Interface mutations in a nanobody designed against a luciferase domain-containing protein

The target, a luciferase domain-containing protein from Streptosporangiaceae: MLSRWRPVRDDSNMAVRAHTSDRSTEGVANVAAQLVRWPDLALKRTRRGLGFRSGGREIVRMPGDHTAELLLTTAVIDRWARVLTDCRRVTPGRDAGWVTMTIEGKADADLFLSLVSVAIKVNQASR

The starting nanobody: QVQLQESGGGLVQAGGSLRLSCAASGNSYVSFIRGWYRQAPGKEREFVAAILVGVNTSYADSVKGRFTISRDNAKNTVYLQMNSLKPEDTAVYYCASGLGIYWGQGTQVTVSS

The two are predicted to dock like this:
Amino acid sequence: MLSRWRPVRDDSNMAVRAHTSDRSTEGVANVAAQLVRWPDLALKRTRRGLGFRSGGREIVRMPGDHTAELLLTTAVIDRWARVLTDCRRVTPGRDAGWVTMTIEGKADADLFLSLVSVAIKVNQASR
Amino acid sequence: QVQLQESGGGLVQAGGSLRLSCAASGNSYVSFIRGWYRQAPGKEREFVAAILVGVNTSYADSVKGRFTISRDNAKNTVYLQMNSLKPEDTAVYYCASGLGIYWGQGTQVTVSS
């Protein structure tokens, strides 16, 4: 499935990789390095950190080295509130429809990537 | 596109056990998040269990201690082990991925008293 994804259209993704430390298997740097290769996402650097857009809408924010935010929408959060609460790795974000994860290793990174895949689909359907 | 195929349903006596399988086709991060829902006649589809990456699992209160969800990553297959089955567990069981973006066709579980 990932082998069918095209490179992202934003050339700035190479600069993100250049700043990644050897501990990139932890924290958001590893996640960002993978997301820049996803054809449905466009990297955007902002004053608040890295962001990724799908269809012109920001759906991923990375305001810190171990913090990532994701737009799942209120509908998904409400339907899956039990699962998200039990996960304990995913918390409600400050904005409606957003969730926050602390990313501290491969399991967190893989979970976040899985949730980004969901967010891409859900936000495409809502446009 | 993810396709989900459930199997393992059937008729079982109360107190018995049954194991459901949900195989996913394709390699997609969406398929890492898998869950089971069930729908009894005349009732709404309800959450049963979900598995996220690793050992992160979630269960409905009505099945805790009796049902166990697990994953075989090599086969891209999720299992639901159902023990101490009750007539109230009778339903069509649906596999879901991506927090409900993709659904299987369902498999019937019937628990006789």
């Amino acid at each position: 499935m990932l082998s069918r994804w095209r490179p992202v259209r934003d050339d700035s993704n190479m600069a993100v990789r250049a700043h990644t430390s050897d501990r990139s298997t932890e924290g958001v740097a590893n996640v960002a390095a993978q997301l820049v290769r996803w054809p449905d996402l466009a990297l955007k650097r902002t004053r608040r950190g890295l962001g990724f857009r799908s269809g012109g809408r920001e759906i991923v924010r990375m305001p810190g080295d171990h913090t990532a935010e994701l737009l799942l929408t209120t509908a998904v959060i409400d339907r899956w509130a039990r699962v998200l609460t039990d996960c304990r790795r995913v918390t409600p974000g400050r904005d409606a429809g957003w969730v926050t994860m602390t990313i501290e290793g491969k399991a967190d990174a893989d979970l976040f990537l899985s949730l980004v895949s969901v967010a891409i689909k859900v936000n495409q359907a809502s446009r | 596109q993810v396709q989900l195929q459930e199997s393992g349903g059937g008729l079982v006596q109360a107190g018995g056990s049954l194991r459901l399988s949900c195989a996913a086709s394709g390699n997609s991060y969406v398929s890492f998040i898998r869950g089971w829902y069930r729908q009894a006649p005349g009732k709404e589809r309800e959450f049963v269990a979900a598995i996220l990456v690793g050992v992160n699992t979630s269960y409905a209160d009505s099945v805790k201690g009796r049902f166990t969800i697990s994953r075989d990553n090599a086969k891209n297959t999720v299992y639901l082990q159902m023990n101490s089955l009750k007539p109230e567990d009778t339903a069509v069981y649906y596999c879901a991925s991506g927090l409900g973006i993709y659904w299987g066709q369902g498999t019937q579980v019937t628990v006789s008293s």

The site is mostly helical. One stretch of the target supplies Trp80, Arg82, Val83 and Asp86, followed by Cys87 in a loop, and another runs from Ala107 to Val122; its Gln34 and Trp38 also take part. Residues are numbered sequentially along each chain, not by an antibody scheme. All structures and outcomes here are predicted rather than measured, and real binding may differ.

The first candidate, L52T in CDR2, is expected to reduce affinity relative to the starting design. The binder's Leu52 rests against the target's Val83 and Cys87, whereas threonine only grazes target Leu111, and the binder's Val53 loses its own contact with that leucine. A shorter, polar side chain probably covers this nonpolar patch less well.

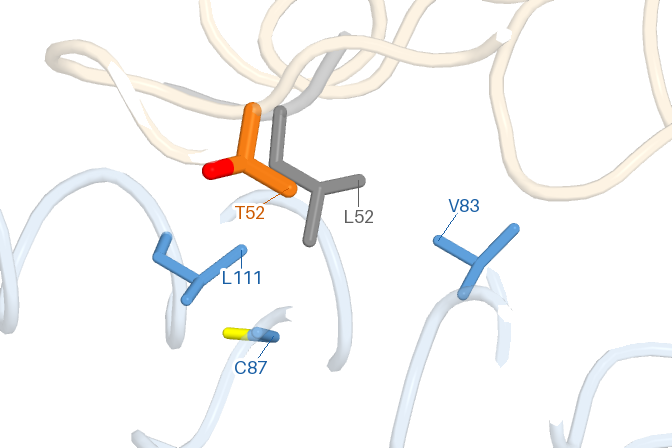
L52T with target Val83, Cys87 and Leu111, showing the old side chain in gray, the new one in orange and target residues in blue. Here and below, any dashes link polar atoms that lie close in one sampled model; the text follows the consensus of the predictions, so the two can differ.

At the same position, L52F leaves predicted affinity about unchanged. Phenylalanine meets target Val83 and Cys87 as leucine does, although binder Ile101 loses contact with target Val118. The patch seems to accept either large hydrophobic side chain, and the starting design remains the current lead.

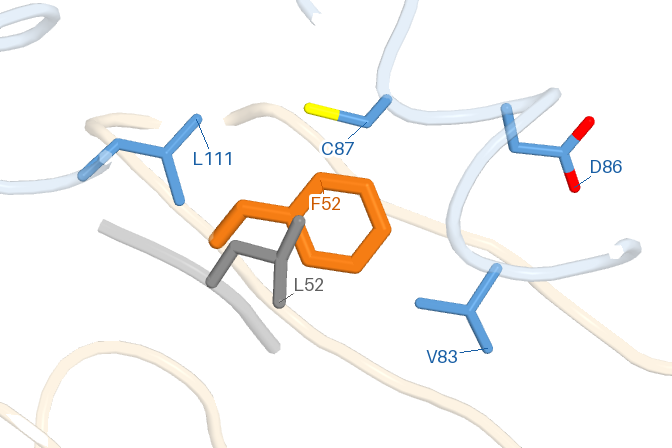
L52F with target Val83, Asp86, Cys87 and Leu111.

The CDR3 mutation I101W is predicted to destabilize the complex severely. The binder's Ile101 lies against target Val118, Lys121 and Val122, but with tryptophan no reliable binding arrangement emerges. The indole ring may be too bulky for this surface, though there are no dependable new contacts to confirm that.

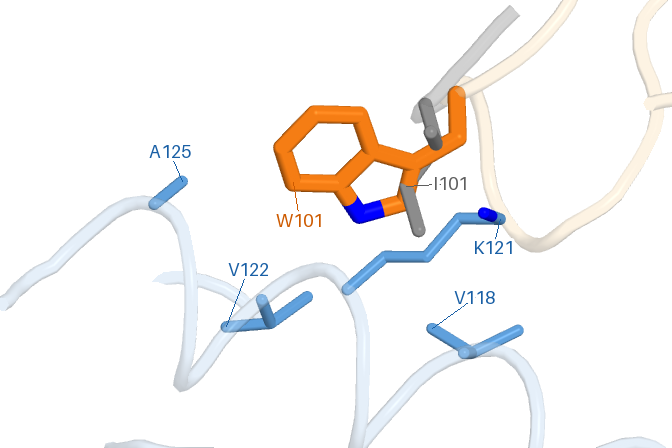
I101W with target Val118, Lys121, Val122 and Ala125.

In CDR1, Y29E underperforms in silico. The binder's Tyr29 hydrogen bonds to target Gln34, lies against target Trp38 and Leu113, and forms a backbone hydrogen bond to target Ser114. Glutamate keeps only the tryptophan contact, and its carboxylate is probably a poor substitute for a ring among nonpolar neighbors. Elsewhere, binder Tyr102 gains a hydrogen bond to target Lys121, while binder Leu99 parts from target Val118.

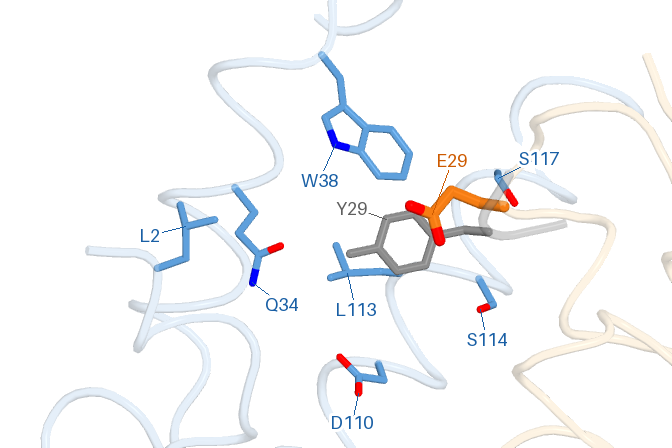
Y29E with target Gln34, Trp38, Leu113 and Ser114.

A large reduction in affinity is expected from L99K in CDR3. The binder's Leu99 sits among target Val76, Trp80 and Val118, bridging the two helical stretches, and its backbone hydrogen bonds to the tryptophan. The lysine candidate cannot be placed with confidence, plausibly because burying a charge in such hydrophobic surroundings is costly.

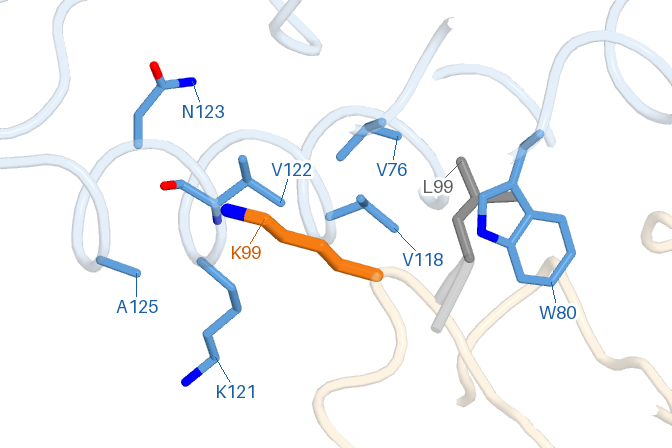
L99K laid onto the earlier design's pose, with target Val76, Trp80, Val118 and Val122.

The candidate carrying N27L performs on a par with the current lead in silico. Neither asparagine nor leucine at this CDR1 position touches the target consistently, which may be why the change in polarity matters so little. The mutation is not kept.

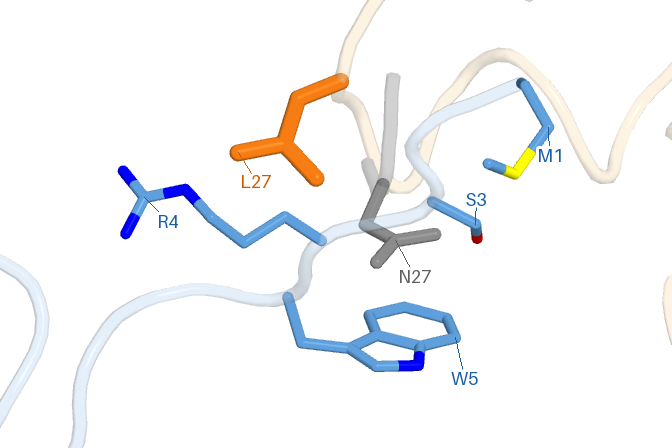
N27L with target Met1, Ser3, Arg4 and Trp5.

Together, Y29F in CDR1 and G98A in CDR3 are predicted to destabilize the complex. The first removes the hydroxyl available to bond with target Gln34, and the second adds a methyl group where glycine just brushes target Val118. The resulting pose is too uncertain for contacts to be read, and the loss cannot be assigned to either mutation.

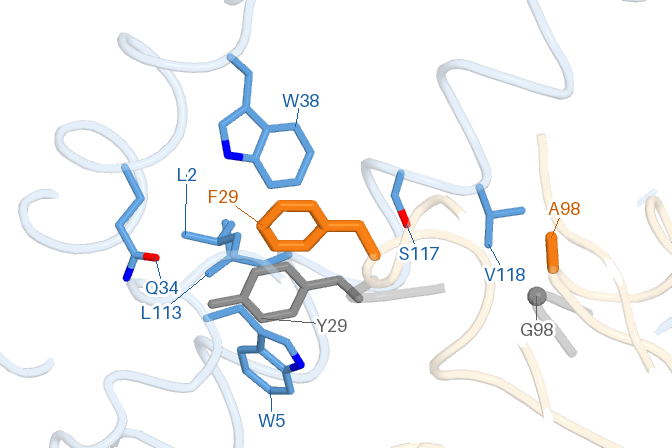
Y29F and G98A with target Gln34, Trp38, Leu113 and Val118.

G100K, in CDR3, is expected to reduce affinity. The binder's Gly100 makes only glancing contact with target Trp80, and the lysine candidate has no well-defined placement on the target. A positive charge may be unwelcome here, but the contacts do not establish a cause.

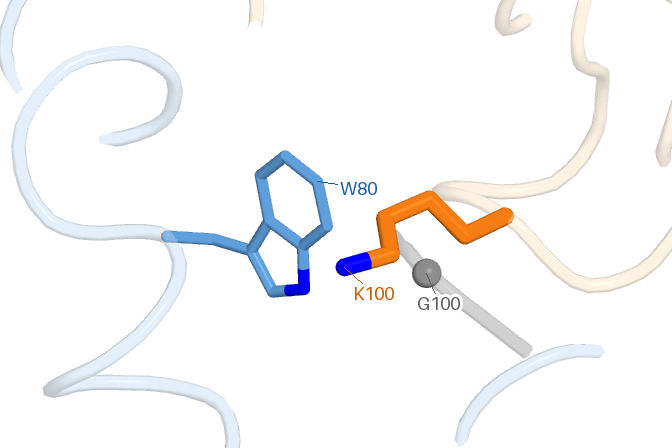
G100K with target Trp80.

With Y29S, the nanobody underperforms the current lead in silico. Serine still touches target Leu113 and keeps the backbone bond to target Ser114, adding hydrogen bonds to that leucine's backbone and to target Ser117. However, it no longer reaches target Gln34 or Trp38, and binder Val53 loses contact with target Asp110. The new polar bonds apparently do not make up for tyrosine's reach and broad surface.

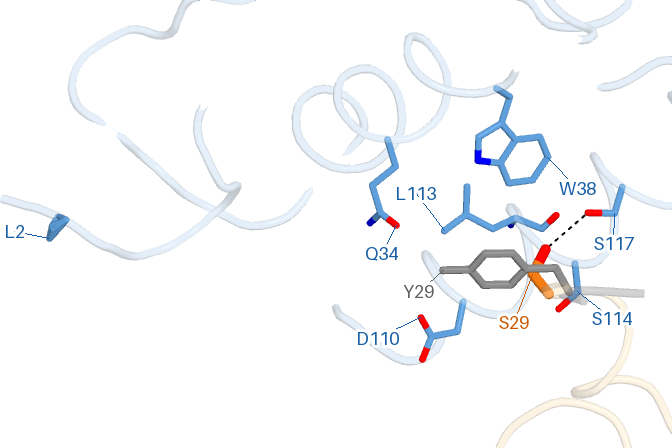
Y29S with target Gln34, Trp38, Leu113, Ser114 and Ser117.

F32L, in CDR1, is expected to enhance affinity. The binder's Phe32 lightly touches target Asp110 and Ser114, whereas leucine skims only the serine, and binder Val53 loses contact with target Ala107. These contacts do not explain the gain, though a smaller, more flexible side chain may sit more easily beside the helix. This candidate becomes the current lead.

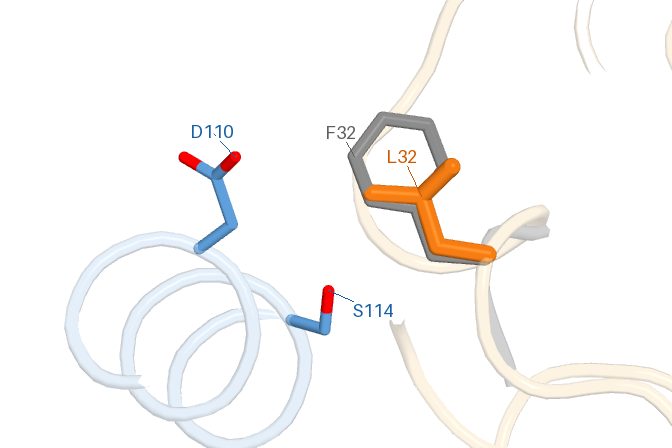
F32L with target Asp110 and Ser114.

Adding N56T in CDR2 and G98N in CDR3 is predicted to destabilize the complex greatly. Threonine preserves asparagine's contact with target Cys87, and the binder's new Asn98 presses on target Val118, which glycine hardly reaches. Binder Phe47 gains contact with target Arg82, while binder Val30 leaves target Ser117. Crowding a polar amide against valine, or losing glycine's backbone freedom, could be responsible, but this pair alone cannot separate the mutations.

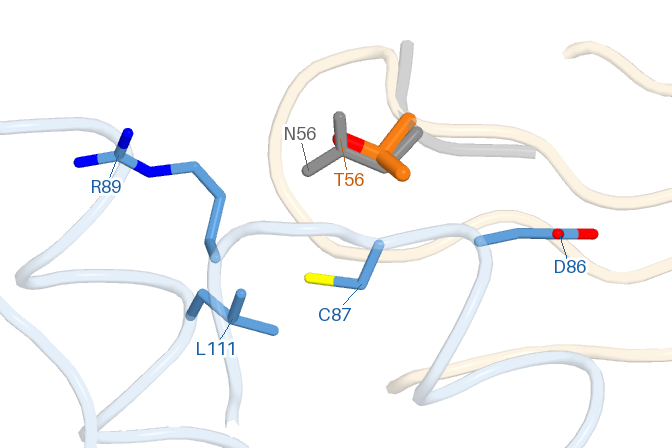
N56T with target Asp86, Cys87, Arg89 and Leu111.

The combination of V30D in CDR1 and V53P in CDR2 is predicted to stabilize the complex. Where binder Val30 simply rests on target Ser117, aspartate also hydrogen bonds to it, touches target Val118 and forms a salt bridge with target Lys121. The binder's Pro53 retains valine's contacts with target Asp110 and Leu111 and may stiffen its loop. The charge pairing is an appealing explanation, although neither mutation is tested alone. Both join F32L in the current lead.

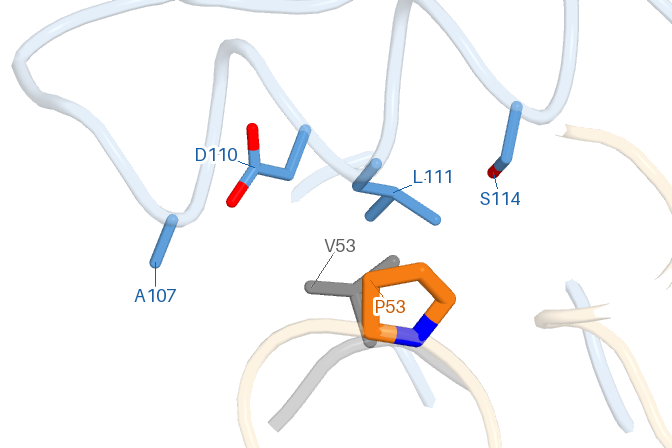
V53P with target Ala107, Asp110, Leu111 and Ser114.

The candidate pairing Y29F with P53N underperforms in silico by a wide margin. Binder Tyr29 now lies against target Trp38, Leu113 and Ser114; phenylalanine keeps the first two contacts and makes a backbone hydrogen bond to the serine. Binder Asn53 gives up proline's contacts with target Asp110 and Leu111, instead touching target Ala107 and bonding to its backbone. Binder Leu32, Ile33 and Tyr102 gain contacts with target Ser114, Leu111 and Lys121, respectively. Lost nonpolar packing in CDR2 may contribute, but so may the missing tyrosine hydroxyl.

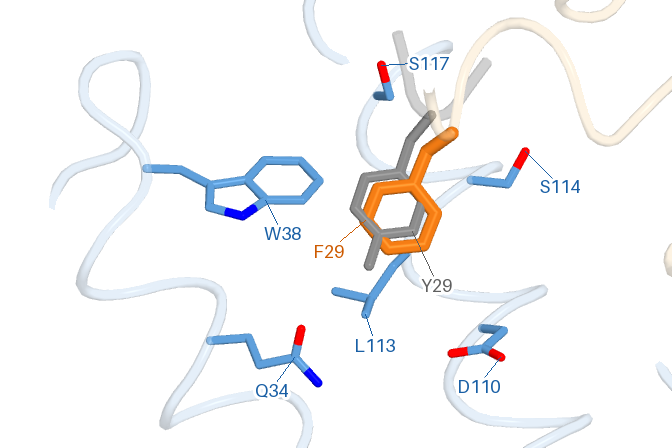
Y29F with target Gln34, Trp38, Leu113 and Ser114.

On its own, N56T is expected to have little effect on affinity and is not carried forward. Either side chain lies against target Cys87, and binder Tyr102 picks up a contact with target Lys121. This points to G98N as the likelier cause of the loss when the two are combined, although the current lead has changed in between.

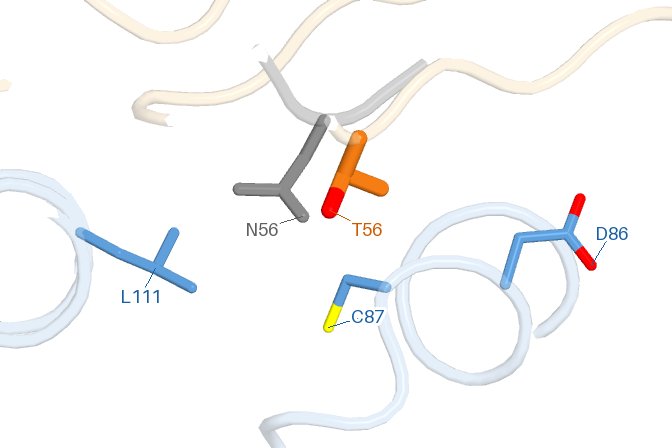
N56T with target Asp86, Cys87 and Leu111.

S28I, in CDR1, outperforms the current lead in silico and replaces it. The binder's Ser28 hydrogen bonds to target Ser117 and Lys121, whereas isoleucine has no persistent target contact. Binder Leu32, Ile33 and Tyr102 gain packing against target Asp110, Leu111 and Lys121, respectively, while binder Tyr29, Leu99 and Ile101 lose it against target Ser114, Val76 and Val122. The serine may be dispensable because binder Asp30 engages the same partners, but this mixed exchange does not clearly explain the improvement.

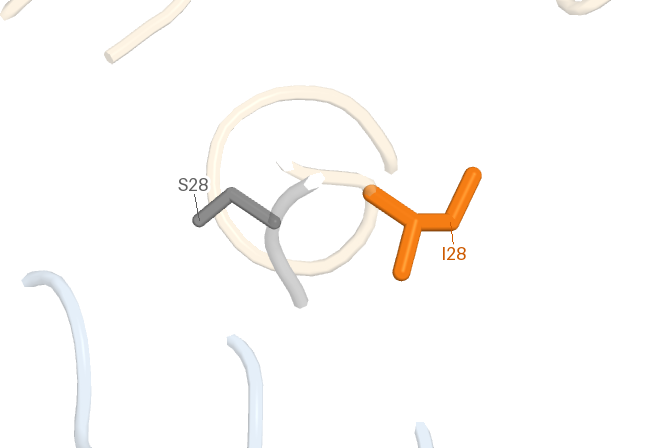
S28I with the old binder laid onto the new pose and no target residue close enough to be drawn.

G100M is predicted neither to stabilize nor to destabilize the complex appreciably, and it is not kept. Methionine lies along target Arg79 and Trp80, where glycine only grazes the latter, and binder Ile33 and Leu99 gain contacts with target Trp80 and Leu115, respectively. In exchange, the tryptophan loses its contact with binder Tyr37 and its hydrogen bond to the binder's Leu99 backbone. Gains and losses seem to cancel, and the tolerance of methionine suggests that lysine's difficulty here is charge more than size.

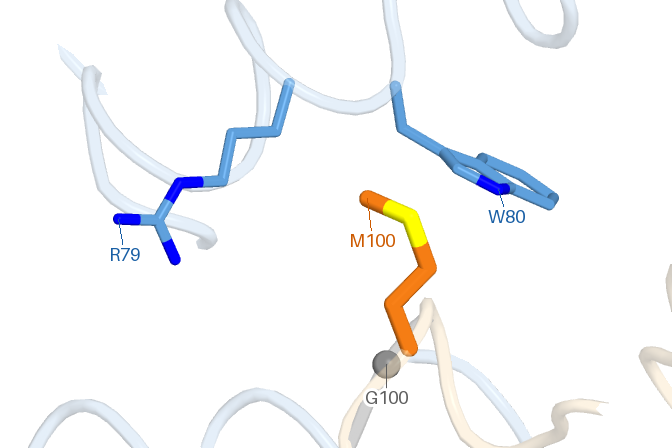
G100M with target Arg79 and Trp80.

The best design overall carries S28I, V30D, F32L and V53P. It far outperforms the starting nanobody in silico, and its interface is predicted with confidence.

Its sequence: QVQLQESGGGLVQAGGSLRLSCAASGNIYDSLIRGWYRQAPGKEREFVAAILPGVNTSYADSVKGRFTISRDNAKNTVYLQMNSLKPEDTAVYYCASGLGIYWGQGTQVTVSS

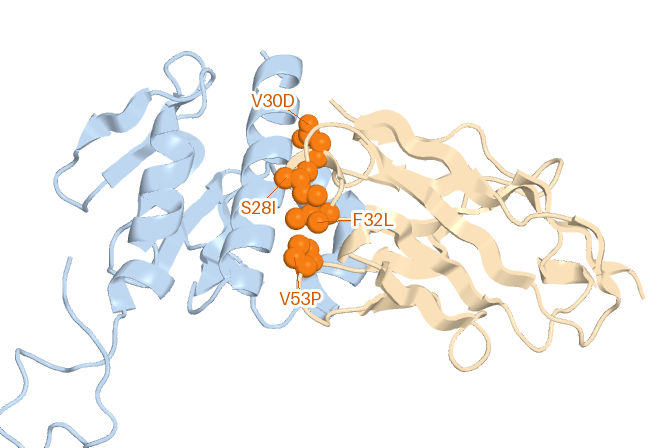
The final complex, with the target in pale blue, the binder in pale orange and the side chains changed by S28I, V30D, F32L and V53P as orange spheres.

Against this target, the predictions favor broad hydrophobic coverage of the helices. In CDR3, the binder's aliphatic Leu99 covers target Trp80 and Val118, and its Ile101 covers target Val118 and Lys121. In CDR2, binder position 52 suits leucine or phenylalanine over target Val83 and Cys87, and position 53 a compact nonpolar residue such as proline beside target Leu111. At binder position 29, tyrosine is preferred, reaching target Gln34, Trp38 and Leu113. The binder's Ile33, Tyr37, Phe47 and Ala50 add packing, though none is varied here.

Polar groups appear best placed where they have a matching partner. Binder Asp30, introduced together with Pro53, pairs with target Ser117 and Lys121, while the binder's untested Ser58 and Asp61 pair with target Asp86 and Arg82, respectively. Isoleucine at binder position 28 and leucine at 32 are favored for unclear reasons, and positions 27, 56 and 100 tolerate some change. The predictions argue against lysine at binder position 99 or 100, tryptophan at 101, threonine at 52, and glutamate or serine at 29. Less certainly, since they appear only in paired mutations, phenylalanine at 29, asparagine at 53 and alanine or asparagine in place of the binder's Gly98 are also disfavored.